# Editing a nanobody against an archaeal ASCH domain protein

The starting design was a 119-residue nanobody, modeled against the strands and a nearby helix of an ASCH domain-containing protein from Candidatus Aenigmatarchaeota archaeon. All structures and changes in binding described here were computed, not measured.

Target: MRRLFLKQKYLNYILEGKKTLEGRVGYDNIRRFKIGDYVYLNGKYKAQIVGIRKYSTFAEALSEENYKLLIPDANSIKEAIEVYNNLYPLWKQKNFGVYIFEIKYPV

Starting binder: QVQLVESGGGLVQAGGSLRLSCAASGSISSNGLYGWYRQAPGKQRELVATITAIGYANYADSVKGRFTISRDNAKNTVYLQMNSLKPEDTAVYYCRHRDSDSFPGKSYWGQGTQVTVSS

Predicted structure:
């Protein structure tokens, strides 16, 4: 059973339909996801990975993606980039890559 | 390298229909994302629709219910069926492919096809 854990705030945005994208650095467990995979959000809510996009940094990703679908309560692209840069230093982003998952919920 | 060639644009009366095609050639990722974008004169290019490798489609609010994106993976071709066309749909329409095999995923654009909707 594949699982994906999010802070409760961001899980709630997915359940409410406000968030459809999830951003991670490409650690081994993240790189194993494939388009079409089903995942259990916080071990409970079944969702499907319907798209995977790859970037060098979150700044690059957010220049291409709708940042509101990643962080619905961010007020600008700059704020959204800062959230991710605080989670993942730039060297981790460059070394592991940035993965943007498109999530379908409910399934 | 990937090349994208759009076709099917033209002049159509309001309420009419057009079908755009985008043929992709070269080193095309089968898991890539196709999209249609449009740009009216003096405006920013905007997303119209995307379709993932497994057929999951998204649409801009302005075209929901009127436009349908589809893909034929065997032909490396993506389509945009445009129904109930309005003058505000007048734009150059661009096909985009974003591959999933490289870091960063490479993005390829077509040269565009003009769609003009007369009232």

Numbering is sequential along each chain, with no antibody scheme, and residues belong to the binder unless assigned to the target.

All three binding loops (CDRs) took part. In CDR1, Asn31 touched target Ile35 and Leu33 touched target Arg53. In CDR2, Thr52, Ile54 and Tyr56 gathered around target Val50. In CDR3, Arg96 formed a salt bridge with target Glu64, while the following residues lay along target Arg53, Lys54 and Tyr55. Each mutant was compared with the incumbent, the best design so far.

## Leu33 to Ile, Phe103 to Gly

With isoleucine in place of Leu33 and glycine in place of Phe103, the mutant was predicted to bind far worse. Phe103 had rested against target Lys54, Gly97 and Tyr99, packing that glycine cannot supply. No reliable pose emerged, however, and either edit could have been responsible.

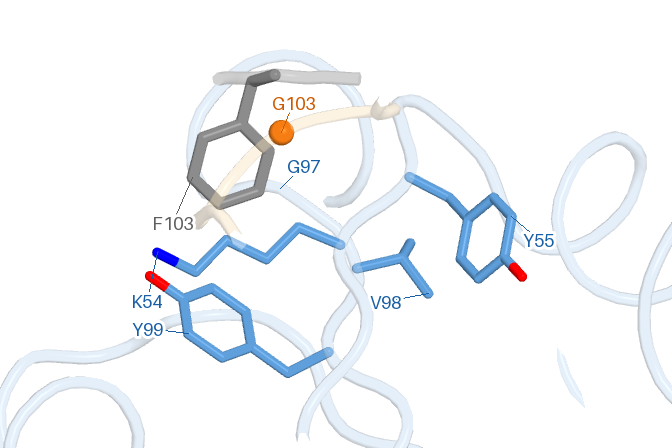
Glycine in place of Phe103, overlaid on the earlier pose near target Lys54, Gly97 and Tyr99, with the old side chain gray, the new residue orange and the target blue. Here and below, any dashes link polar atoms that lie close in one sampled model; the discussion ignores those that don't recur across predictions.

## Ser100 to Asn, Ser102 to Gly

Modeling suggested that, with asparagine in place of Ser100 and glycine in place of Ser102, the binder gained affinity. Asn100 kept a backbone hydrogen bond to target Lys54, added a bond to that residue's backbone and touched target Arg53. Position 102 still only grazed the target. The amide's longer reach may have helped, though neither edit was tested alone. Both were carried forward.

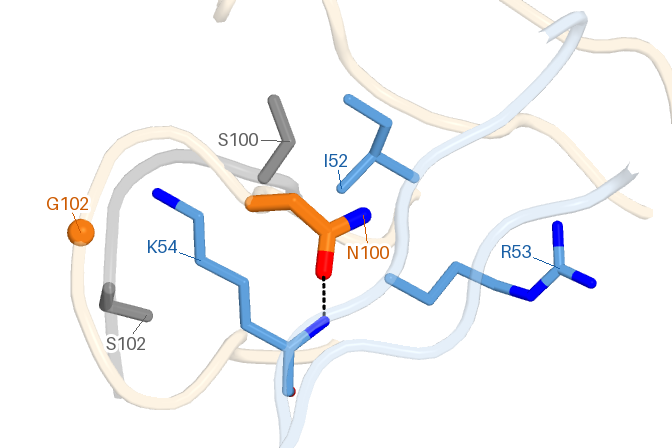
Asparagine in place of Ser100 and glycine in place of Ser102, beside target Ile52, Arg53 and Lys54.

## Leu33 to Ala, Pro104 to Phe

Putting alanine in place of Leu33 and phenylalanine in place of Pro104 was predicted to help binding. Proline had touched only target Tyr55. Phenylalanine, which has the backbone NH that proline lacks, added a backbone hydrogen bond there and reached target Ser56, Lys94 and Gly97. Ala33 settled against target Arg53 and framework Tyr37 engaged target Glu64, although Asn100 and Phe103 lost some packing. This double mutant became the incumbent.

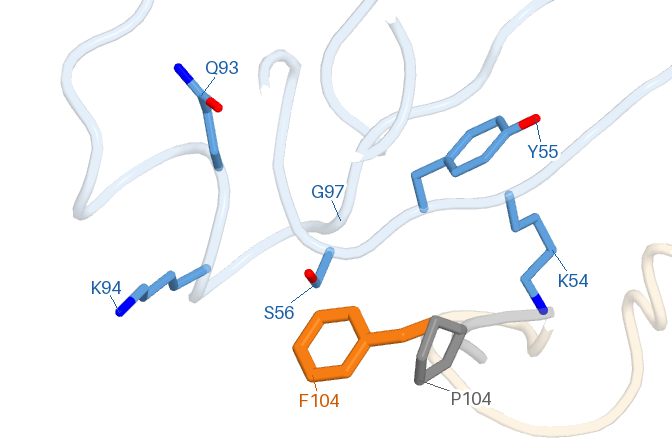
Phenylalanine in place of Pro104, among target Tyr55, Ser56, Lys94 and Gly97.

## Gly102 to Tyr, Phe104 to Gly

With tyrosine in place of Gly102 and glycine in place of Phe104, binding was expected to be greatly reduced. The mutant could not be placed with confidence. Losing the ring's packing, or disturbing Gly102's backbone bond to target Lys54, could explain this.

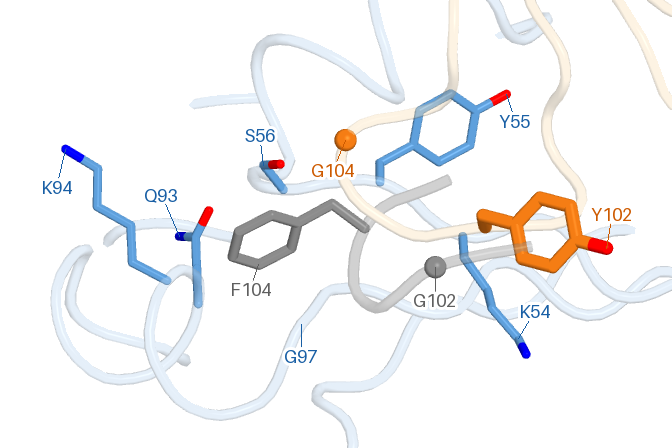
Tyrosine in place of Gly102 and glycine in place of Phe104, near target Lys54, Tyr55 and Lys94.

## Phe104 to Trp

With tryptophan in place of Phe104, the mutant was predicted to bind worse. It kept the backbone bond to target Tyr55 but stopped packing there, reaching target Asn95 and Phe96 instead, while Phe103 lost contact with target Asn95. The larger ring perhaps competed with its neighbor.

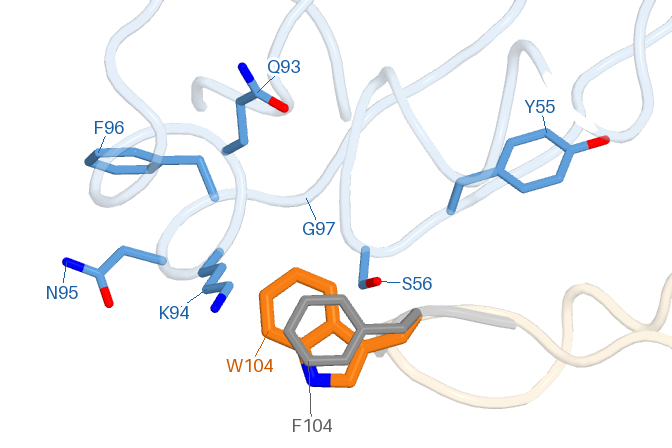
Tryptophan in place of Phe104, near target Tyr55, Asn95 and Phe96.

## Asn100 to Tyr

Modeling suggested that, with tyrosine in place of Asn100, the binder lost much of its affinity. In the incumbent, Asn100 hydrogen-bonded to the backbone of target Ile52 and Lys54. A bulky ring probably could not reproduce that fit, though there was no dependable pose to inspect.

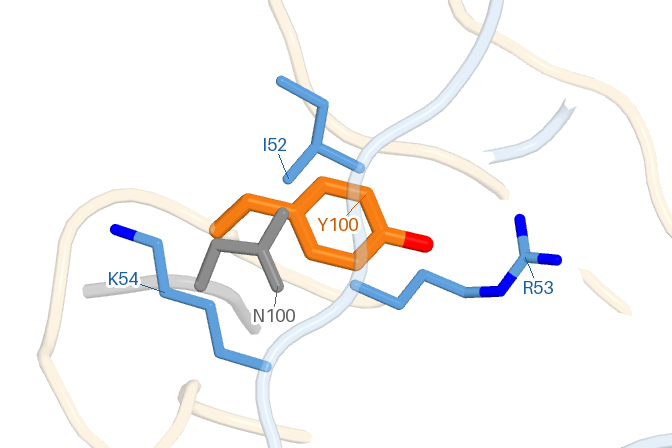
Tyrosine in place of Asn100, beside target Ile52, Arg53 and Lys54.

## Arg96 to Glu

Glutamate in place of Arg96 was predicted to hurt binding severely, and left the pose uncertain. Arg96 had sat near the like-charged target Arg53 but formed a salt bridge with target Glu64. Turning that bridge into repulsion likely outweighed any benefit near the target's arginine.

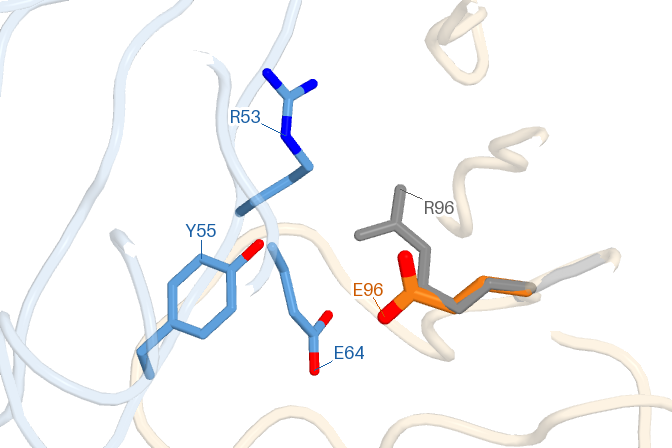
Glutamate in place of Arg96, overlaid on the earlier pose near target Arg53 and Glu64.

## Phe103 to Trp, Phe104 to Ile

With tryptophan in place of Phe103 and isoleucine in place of Phe104, computed binding was sharply reduced. Position 103 left target Asn95 and Phe96 for target Arg31. Position 104 lost its backbone bond to target Tyr55 and its reach to target Lys94 and Gly97. Together, the edits apparently loosened the loop's hold on this patch.

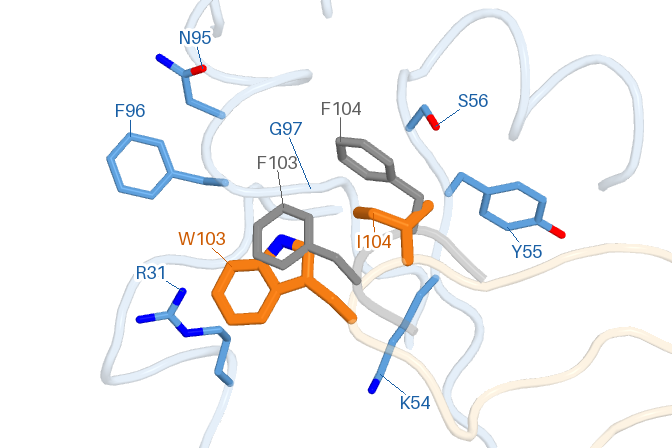
Tryptophan in place of Phe103 and isoleucine in place of Phe104, with target Arg31, Tyr55, Ser56 and Asn95.

## Thr52 to Leu, Phe103 to His

With leucine in place of Thr52 and histidine in place of Phe103, the mutant was expected to bind far worse. The binder shifted, and position 52 exchanged its hydrogen bond to the backbone of target Val50 for contacts with target Arg53, Glu64 and Glu65. His103 only skimmed the surface, and Tyr37 let go of target Glu64.

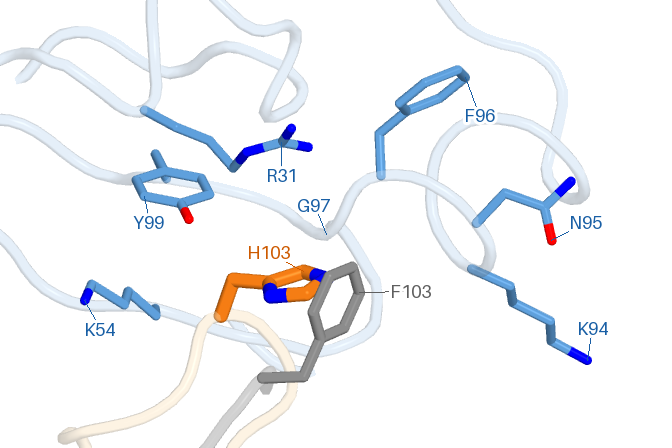
Histidine in place of Phe103, near target Lys54, Asn95 and Phe96.

## Tyr34 to Asn, Phe104 to Ser

Modeling suggested a large loss of affinity with asparagine in place of Tyr34 and serine in place of Phe104. No convincing pose formed. Serine was probably too small to replace the ring's packing, but Tyr34, despite lacking steady target contact, may also have mattered.

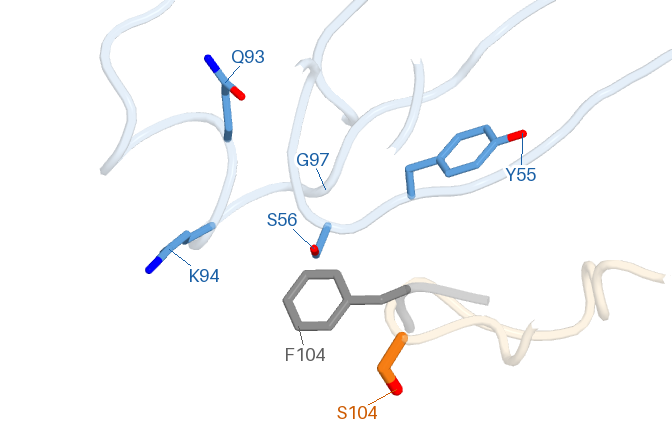
Serine in place of Phe104, overlaid on the earlier pose near target Tyr55, Ser56 and Lys94.

## Thr50 to Asn, Ile54 to Leu

Putting asparagine in place of Thr50 and leucine in place of Ile54 was predicted to be roughly neutral. Leucine, similarly sized and hydrophobic, preserved the packing against target Ile35 and Val50, while position 50 stayed at the fringe of contact. Neither edit was kept.

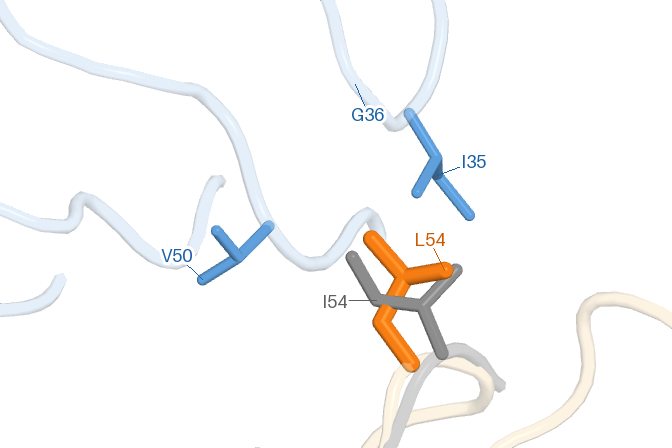
Leucine in place of Ile54, beside target Ile35 and Val50.

## Asn31 to Gly, Ser107 to Gln

With glycine in place of Asn31 and glutamine in place of Ser107, binding was expected to be much weaker. Asn31 had only brushed target Ile35, whereas Ser107 had hydrogen-bonded to target Glu64. Glutamine may have been too long, or glycine may have loosened CDR1; the uncertain pose could not distinguish these.

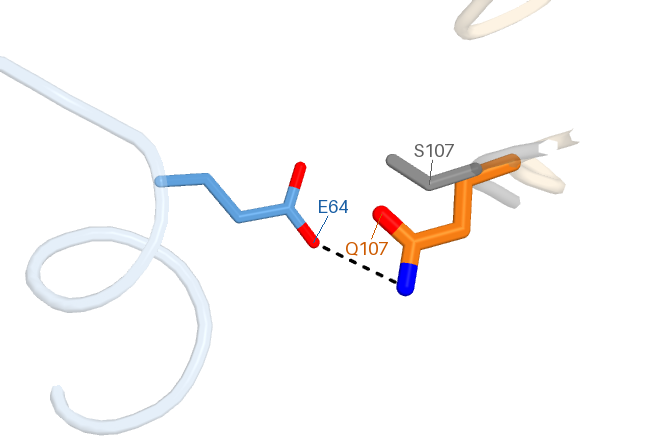
Glutamine in place of Ser107, near target Glu64.

## Arg98 to Ser

With serine in place of Arg98, the mutant was predicted to bind far worse and had no trustworthy pose. Arg98 had formed salt bridges with target Glu60 and Glu64, bonded to the backbone of target Lys54, and lain against target Arg53 and Tyr55. A short, neutral side chain presumably could not span that network.

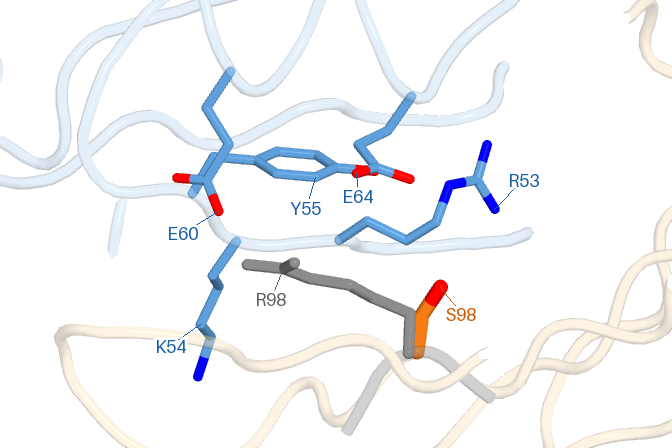
Serine in place of Arg98, with target Arg53, Lys54, Tyr55, Glu60 and Glu64.

## Thr52 to Val

Modeling suggested that valine in place of Thr52 cost a great deal of affinity. Valine has nearly threonine's shape but no hydroxyl. The hydrogen bond to the backbone of target Val50 vanished, local packing faded and Ile54 lost target Ile35, suggesting that the hydroxyl had anchored CDR2.

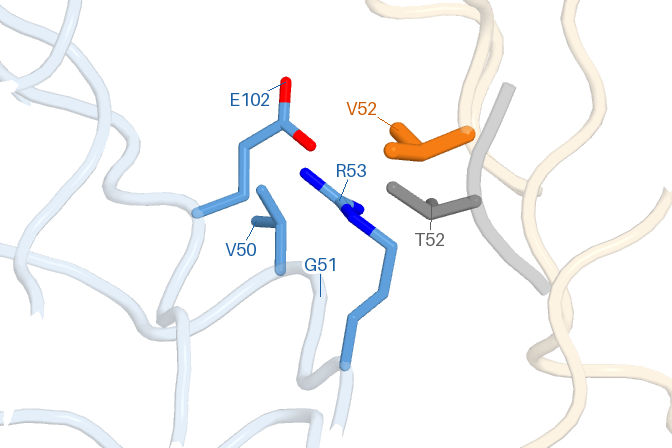
Valine in place of Thr52, near target Val50, Gly51 and Glu102.

## Asn31 to Met, Ile54 to Phe

Putting methionine in place of Asn31 and phenylalanine in place of Ile54 was predicted to hurt binding badly. Both leaned on target Ile35, and new hydrogen bonds appeared elsewhere, but Thr52 lost its hold on target Val50 and Gly51. The added bulk may have displaced that anchor.

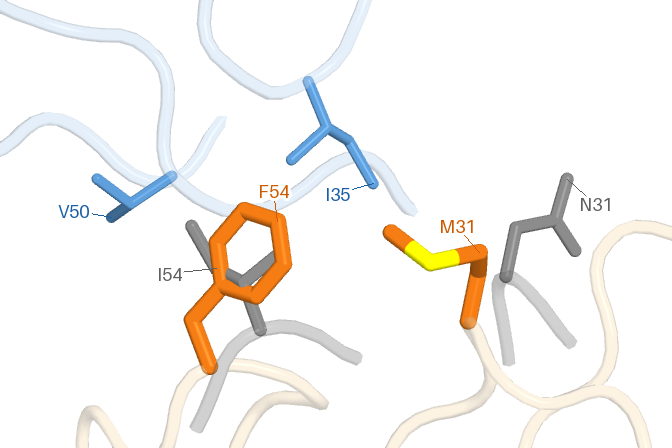
Methionine in place of Asn31 and phenylalanine in place of Ile54, beside target Ile35 and Val50.

## Tyr56 to Arg

With arginine in place of Tyr56, modeled binding was greatly reduced. Tyrosine had covered target Val50, Glu102 and Lys104. Arginine gained a salt bridge with target Glu102 but missed target Lys104, and Thr52 again parted from target Val50. The new charge pair apparently could not repay those losses.

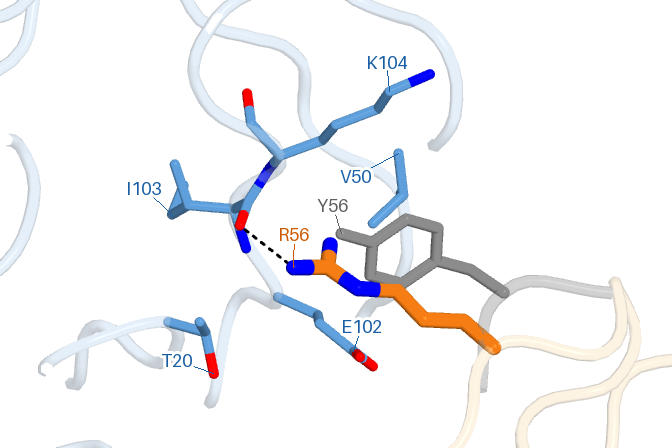
Arginine in place of Tyr56, among target Val50, Glu102, Ile103 and Lys104.

## Asn100 to Glu, Phe104 to Tyr

With glutamate in place of Asn100 and tyrosine in place of Phe104, the mutant was expected to bind far worse. Glutamate, whose charged side chain cannot donate hydrogen bonds, lost the bonds to target Ile52 and Lys54. Tyr104 bonded to the backbone of target Lys94 but no longer to that of target Tyr55. Either loss could have contributed.

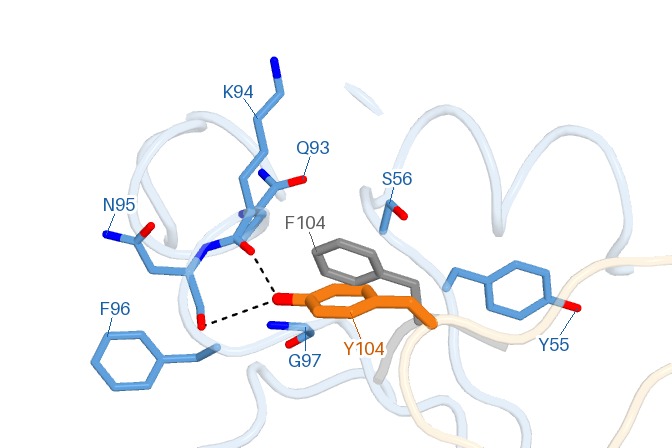
Tyrosine in place of Phe104, near target Tyr55, Ser56, Lys94 and Gly97.

## Tyr34 to Trp

Modeling suggested that, with tryptophan in place of Tyr34, the binder gained affinity. Neither residue steadily touched the target, and Asn58 lost a hydrogen bond to target Thr20, so the contacts did not explain the gain. This mutant became the incumbent.

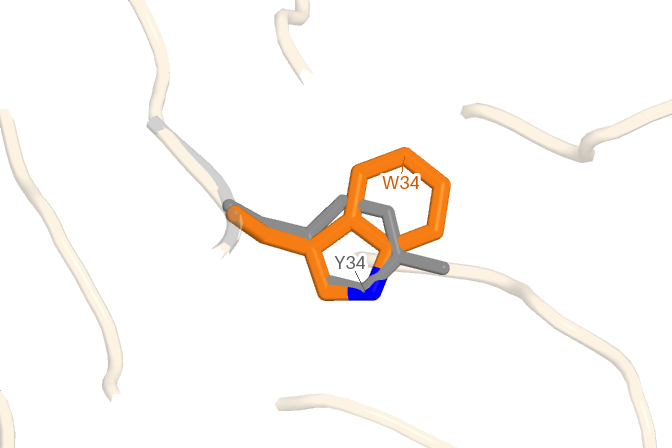
Tryptophan in place of Tyr34, with no target residue close enough to draw.

## Thr50 to Val

Valine in place of Thr50 was predicted to hurt binding and was not kept. Threonine had grazed target Glu102, and valine grazed target Arg53 as well. Such faint contacts offered no clear cause.

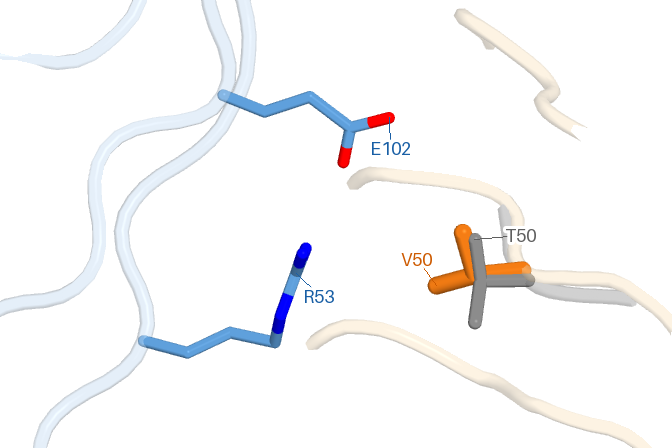
Valine in place of Thr50, near target Arg53 and Glu102.

## The resulting design and what the target favored

The best design carried Ala33, Trp34, Asn100, Gly102 and Phe104, and was predicted to bind far better than the start, with a confidently modeled interface.

Final binder: QVQLVESGGGLVQAGGSLRLSCAASGSISSNGAWGWYRQAPGKQRELVATITAIGYANYADSVKGRFTISRDNAKNTVYLQMNSLKPEDTAVYYCRHRDNDGFFGKSYWGQGTQVTVSS

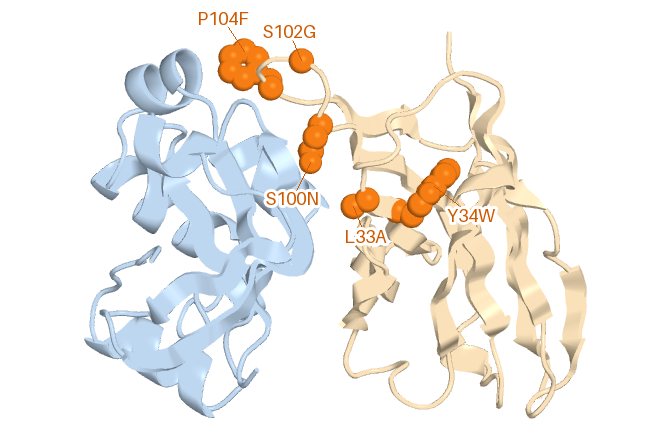
The whole final complex, with the target pale blue, the binder pale orange and side chains that differ from the start as orange spheres.

The predictions favored compact polar side chains that bonded to the target's strand backbone: Thr52 at target Val50, and Asn100 at target Ile52 and Lys54. They favored positive charge facing the target's acidic helix, with Arg96 and Arg98 at target Glu64 and Arg98 also at target Glu60.

Around these anchors, they favored phenylalanines at 103 and 104 against target Tyr55 and the target's Lys94 to Gly97 stretch, isoleucine or leucine at 54, and tyrosine at 56. Tryptophan was preferred at 34 for reasons unseen, while Ala33 and Gly102 succeeded only as members of pairs.

The predictions argued against removing either arginine, replacing the hydroxyls at 50 or 52, enlarging residues 100 or 104, and gaining new contacts at the expense of existing hydrogen bonds to the target's backbone.